Tuning a nanobody against a TIGR04076 family protein

The surface this nanobody covers, on a bacterial TIGR04076 family protein, is made of a stretch of helix, parts of several strands and the loops around them. It includes a hydrophobic patch of tryptophan, isoleucine and valine, along with several basic side chains and a couple of acidic ones.

The target sequence: MHSLETLVEHAVQVEGVRKSDVRSGDWVLVDTRNSLYSIYVLGGGLYSVSGGWFDRKGLAPATLTINGCTWGGRAIKADMVAAPGLCLEFGNDIVTTRIQRIRLIRGRAGGRKPH

The starting nanobody, 126 residues long: QVQLVESGGGLVQPGGSLRLSCVASGFPDNDDVVFGTGWFRQAPGKEREGLSRIDDYSGRVTSYSDSVKGRFTISRDNAKNTVYLQMNSLKPEDTAVYYCARLPRSSLGVSDDDYWGQGTQVTVSS

The two are predicted to dock like this:
Amino acid sequence: MHSLETLVEHAVQVEGVRKSDVRSGDWVLVDTRNSLYSIYVLGGGLYSVSGGWFDRKGLAPATLTINGCTWGGRAIKADMVAAPGLCLEFGNDIVTTRIQRIRLIRGRAGGRKPH
Amino acid sequence: QVQLVESGGGLVQPGGSLRLSCVASGFPDNDDVVFGTGWFRQAPGKEREGLSRIDDYSGRVTSYSDSVKGRFTISRDNAKNTVYLQMNSLKPEDTAVYYCARLPRSSLGVSDDDYWGQGTQVTVSS
Repeated sequence: MHSLETLVEHAVQVEGVRKSDVRSGDWVLVDTRNSLYSIYVLGGGLYSVSGGWFDRKGLAPATLTINGCTWGGRAIKADMVAAPGLCLEFGNDIVTTRIQRIRLIRGRAGGRKPH
Repeated sequence: QVQLVESGGGLVQPGGSLRLSCVASGFPDNDDVVFGTGWFRQAPGKEREGLSRIDDYSGRVTSYSDSVKGRFTISRDNAKNTVYLQMNSLKPEDTAVYYCARLPRSSLGVSDDDYWGQGTQVTVSS
């Protein structure tokens, strides 16, 4: 597996990422007002999250679900990993500031095959 | 430096009302998560109960405990950096120390590094 620094050269900026759009081995890079979150898709609804708040608290990488994206009101878009102009809510209920940019890096085969 | 100060507690008769205030100060504005303020209470011999939370940013209210639904209302005044808990139709069961906390989560979940006030006593008695 290549380091994230090497893989970022292949990132594609996208207008949003649904949970159904990602596969094990993908990376979702989320720029917020003050931070970059690096989200590795583990599969089965789980993600390995680094950056931002998790780095500052010494908790990265953290294995979490993602609740979805919120407007800052009552509604949550539970089918989204990230959407521009919304806030990302992780499964531990941490809510980012508004998302500024989203990049997607596709894993090669969506993960490793067993021998 | 970082402080939360509750006020507005006291003695009140059943059916009465109180408004609690939580004033926050000393918090930096460079964090990358949306904080909120939660109200909690703890009666003698009981576990601390989360009541409601309001976002610093949007004013979104995330939940009310079933025990206080329809009776308690959380609100905020951004200009005064103050969060309120309006408590109506008070019952003896509402007797507790009431705390506010600054939370980085959208829920009423707590952790060791959350910021807490010292608490204000509310007593509901004839």

Residues are numbered sequentially along each chain, not by an antibody scheme. Every structure and every effect on binding described here comes from computation, not from an experiment. Each trial alters the best binder so far, called the parent sequence, and is compared with it.

The first trial is V33->N in the binder's CDR1 loop, where the valine rests against the target's W53, I94 and V95. In this model, the substitution appears to leave the binder worse at binding the target. The variant has no reliable predicted pose, but a polar amide is probably a poor partner for three hydrophobic residues. The valine stays.

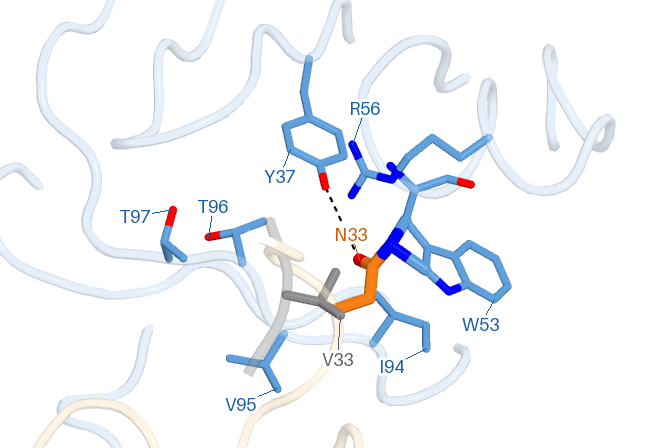
V33->N near the target's W53, I94 and V95, with the old side chain in gray, the new one in orange and target residues in blue. In every panel, a dashed line is a polar contact in that particular model; only those that persist from model to model count as bonds in the text.

Next comes R60->G in CDR2, where the arginine lies against the target's G73 and R74. It seems from the prediction that this variant binds less strongly than the parent sequence. The model cannot place it with confidence, so its contacts are unknown. One possibility is that glycine makes the loop too flexible.

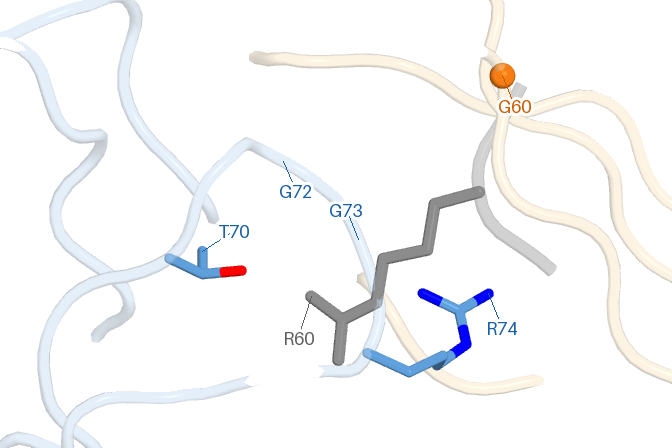
R60->G beside the target's G72, G73 and R74.

R60->L replaces the same arginine, next to the target's G73 and R74, with a hydrophobic side chain. Under this substitution, predicted affinity goes up, and L60 joins the parent sequence. The leucine has no consistent target contact, while contacts shift in CDR1 and CDR3. Removing a positive charge near the target's R74 may help, provided the replacement does not loosen the loop as glycine might.

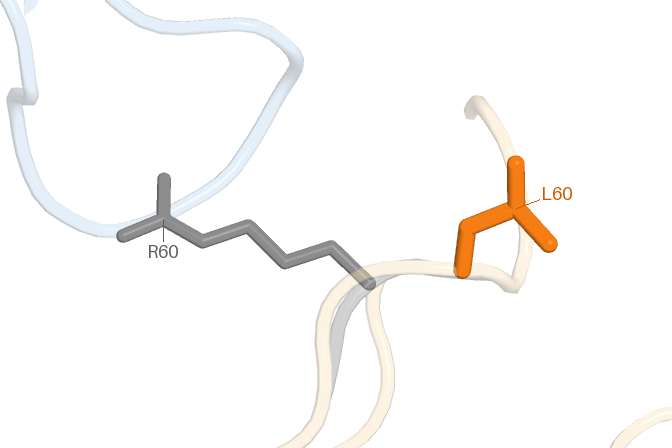
R60->L, with the old binder laid onto the new pose.

D31->M changes a CDR1 aspartate whose backbone hydrogen-bonds to the target's N34. The variant is predicted to lose a great deal of affinity. That backbone bond survives, although the binder's R105 and S106 lose hydrogen bonds to the target backbone at N92 and D93. The local contacts do not explain the loss; perhaps the negative charge suits this basic neighborhood.

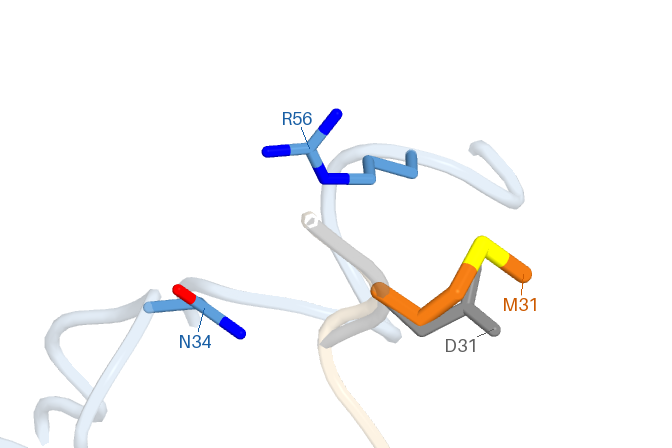
D31->M with the target's N34 and R56.

In CDR3, D113->V replaces an aspartate that forms a salt bridge with the target's K57. The likely effect, as computed, is that binding gets stronger, so V113 is carried forward. The valine makes no lasting target contact, but the binder's P104 now meets the target's I94, and CDR2 gains contacts with the target's G72 and G73. A few other contacts disappear, and any benefit is probably an indirect one, from how the loops settle.

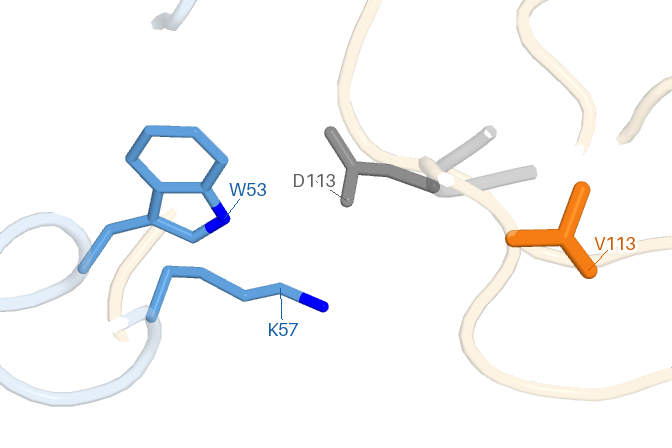
D113->V with the target's W53 and K57.

P104->S alters the CDR3 proline, which in this parent sequence sits against the target's W53 and I94. In this model, the substitution appears to leave the binder far worse at binding. Serine forms a hydrogen bond to W53 but gives up the packing on both residues. The proline ring likely supplies a nonpolar surface and a stiff backbone that one hydrogen bond cannot replace.

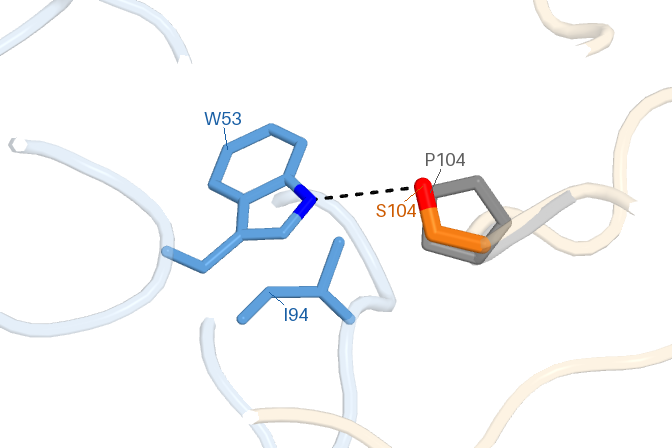
P104->S with the target's W53 and I94.

D55->I changes a CDR2 aspartate that only grazes the target's G72. The modelled variant seems to bind less strongly than the parent sequence. Isoleucine is just as marginal a contact, while the binder's Y57 and V61 lose touch with the target's R98 and G73, respectively, and its L60 reaches the target's R74. The aspartate may matter mainly for the shape of CDR2.

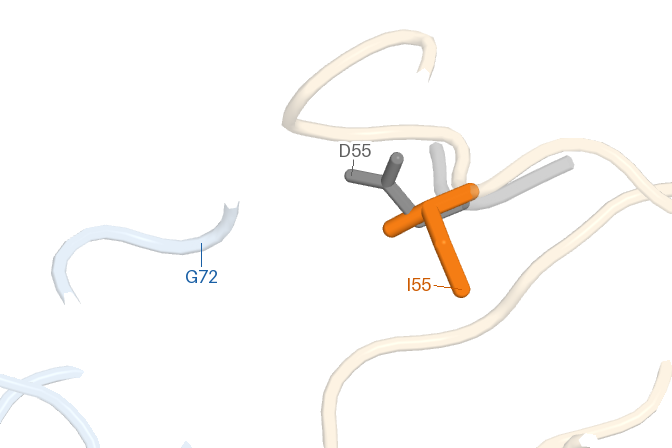
D55->I near the target's G72.

The next trial combines D32->E and P104->L. The binder's D32 lies against the target's G52 and W53, hydrogen-bonds with Y37 and the W53 backbone, and forms a salt bridge with R56. The binder's P104 touches the target's W53 and I94. Under the pair, predicted affinity goes down sharply. No dependable pose emerges, and neither substitution can be blamed alone, although the earlier serine result makes losing the proline a plausible contributor.

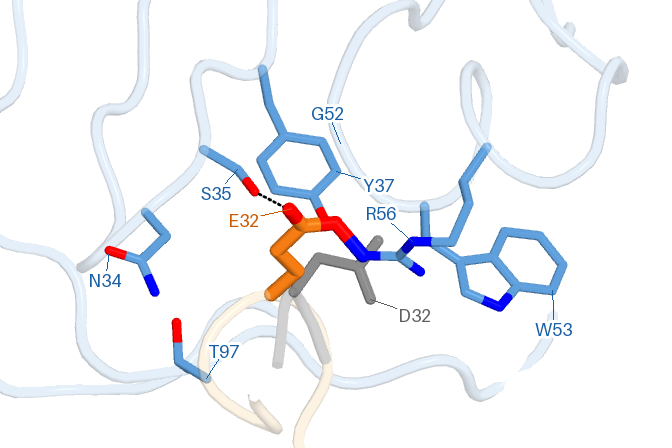
D32->E among the target's Y37, G52, W53 and R56.

V34->I and S106->N also arrive together. In CDR1, V34 touches the target's V95 and shares a backbone-to-backbone hydrogen bond with it, while S106 in CDR3 now only brushes the target's D93. The double variant gains predicted affinity and becomes the parent sequence. The isoleucine keeps both V95 contacts and also reaches the target's C87. The asparagine rests on D93 and hydrogen-bonds to its backbone, and the binder's neighboring R105 gains bonds to the target backbone at G72 and G73. Both larger side chains may fit more closely, but the credit cannot be divided.

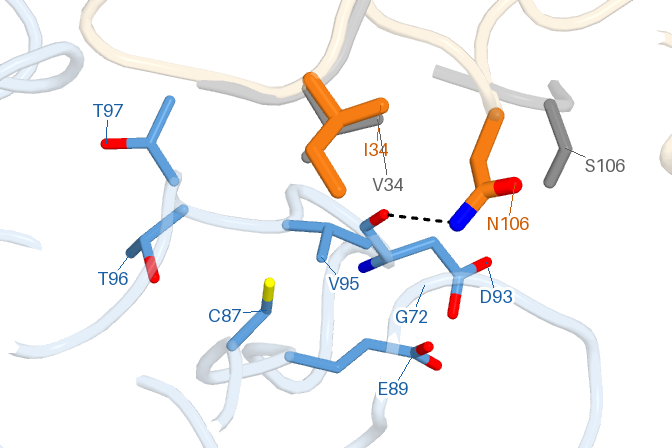
V34->I and S106->N with the target's C87, D93 and V95.

S111->Y changes a CDR3 serine whose backbone hydrogen-bonds to the target's K57. The expected effect is that binding gets neither stronger nor weaker, and the serine stays. Tyrosine hardly reaches K57, while the binder's R105 gains a salt bridge with the target's E89. The loss and the gain may offset each other.

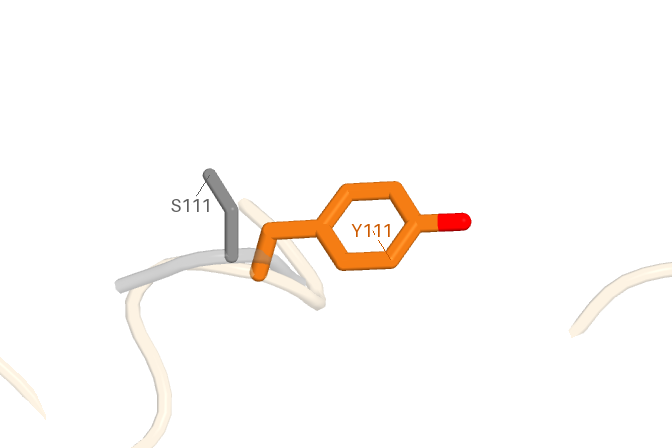
A close-up of S111->Y in the binder.

V33->I returns to the binder's valine on the target's W53, I94 and V95. In this model, the substitution appears to make the nanobody a better binder, and I33 is kept. Isoleucine touches the same three residues, so its extra carbon probably fills the hydrophobic patch more completely. Elsewhere, the binder's R105 pairs with the target's E89, and its S111 loses the bond to the target's K57.

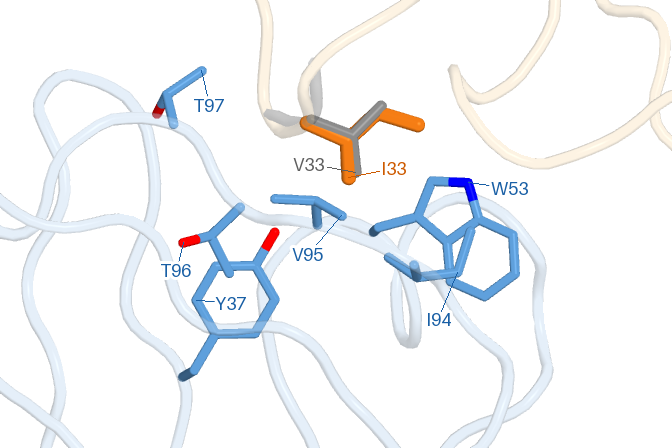
V33->I with the target's W53, I94 and V95.

I33->T then swaps that isoleucine, on the same three target residues, for a smaller side chain with a hydroxyl group. It seems from the model that this variant binds less strongly than the parent sequence. Threonine still touches the target's W53 and hydrogen-bonds to the V95 backbone, but no longer packs against I94 or V95. Together with the asparagine result, this suggests that the site rewards nonpolar bulk.

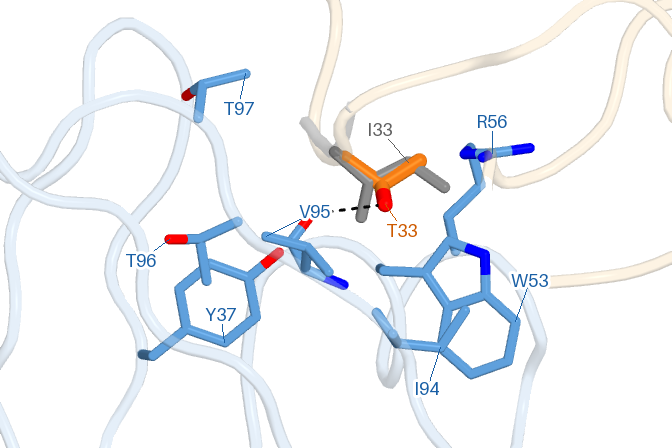
I33->T with the target's W53, I94 and V95.

N30->L changes a CDR1 asparagine that makes only glancing contact with the target's N34. Under this substitution, computed affinity falls steeply. The leucine gains a backbone hydrogen bond to N34 and leans on the target's R56. Meanwhile the binder's D31 trades its bond to N34 for contacts with the target's R33 and T97. The added contacts do not explain the drop, though they may reflect a less favorable arrangement of CDR1.

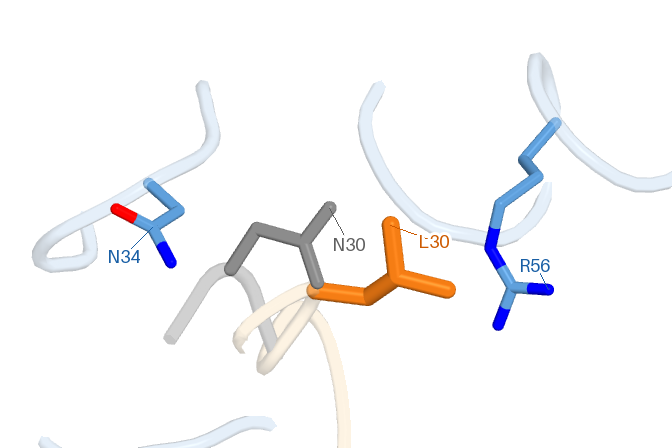
N30->L with the target's N34 and R56.

I34->M replaces the binder's isoleucine that touches the target's C87 and V95 and pairs with the V95 backbone. The variant is predicted to keep about the same affinity, and the parent sequence is unchanged. Methionine retains both V95 contacts but not the one with C87, which suggests that reaching C87 is not essential.

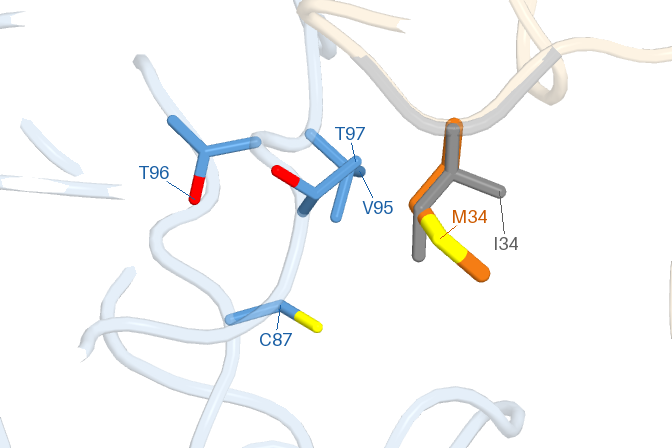
I34->M with the target's C87 and V95.

I34->N puts a polar amide in place of the same isoleucine, beside the target's C87 and V95. The likely effect, in the model, is that binding gets much weaker. Asparagine keeps the same V95 contacts as methionine, so the difference may lie in the cost of shielding a polar group from water. The binder's D29 also loses a salt bridge with the target's R33, and its R105 loses the bonds to the target's G72 and G73.

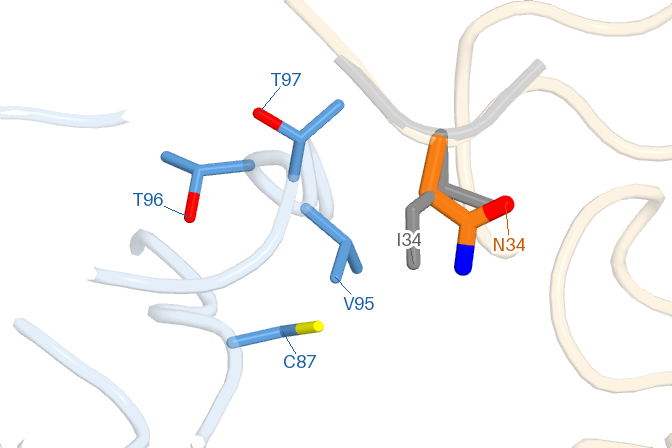
I34->N with the target's C87 and V95.

The best design overall carries V33->I, V34->I, R60->L, S106->N and D113->V. It is predicted to bind far better than the starting nanobody, and its interface is modelled with confidence.

Its sequence: QVQLVESGGGLVQPGGSLRLSCVASGFPDNDDIIFGTGWFRQAPGKEREGLSRIDDYSGLVTSYSDSVKGRFTISRDNAKNTVYLQMNSLKPEDTAVYYCARLPRNSLGVSDVDYWGQGTQVTVSS

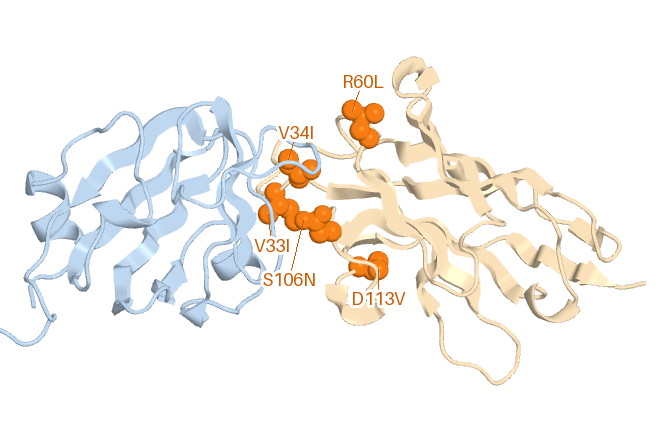
The whole final complex, with the target in pale blue, the binder in pale orange and the side chains that differ from the start as orange spheres.

The predictions favor a binder that covers the target's W53, I94 and V95 with nonpolar side chains. That means isoleucine at binder position 33, isoleucine or methionine at 34 with its backbone paired to the target's V95, and proline at 104. Around this core, the best design sets its acidic D29, D32 and D114 against the target's R33, R56 and K57. Its R105 reaches the target's E89 and the backbone of G72 and G73, and its N106, never tested alone, bonds to the backbone of the target's D93.

At the margins, the predictions prefer leucine at binder position 60 and valine at 113 to the original charged residues, even though neither has a steady target contact in the final complex. They disfavor polar side chains at 33, 34 and 104, glycine at 60, and the hydrophobic replacements tried for the binder's N30, D31 and D55.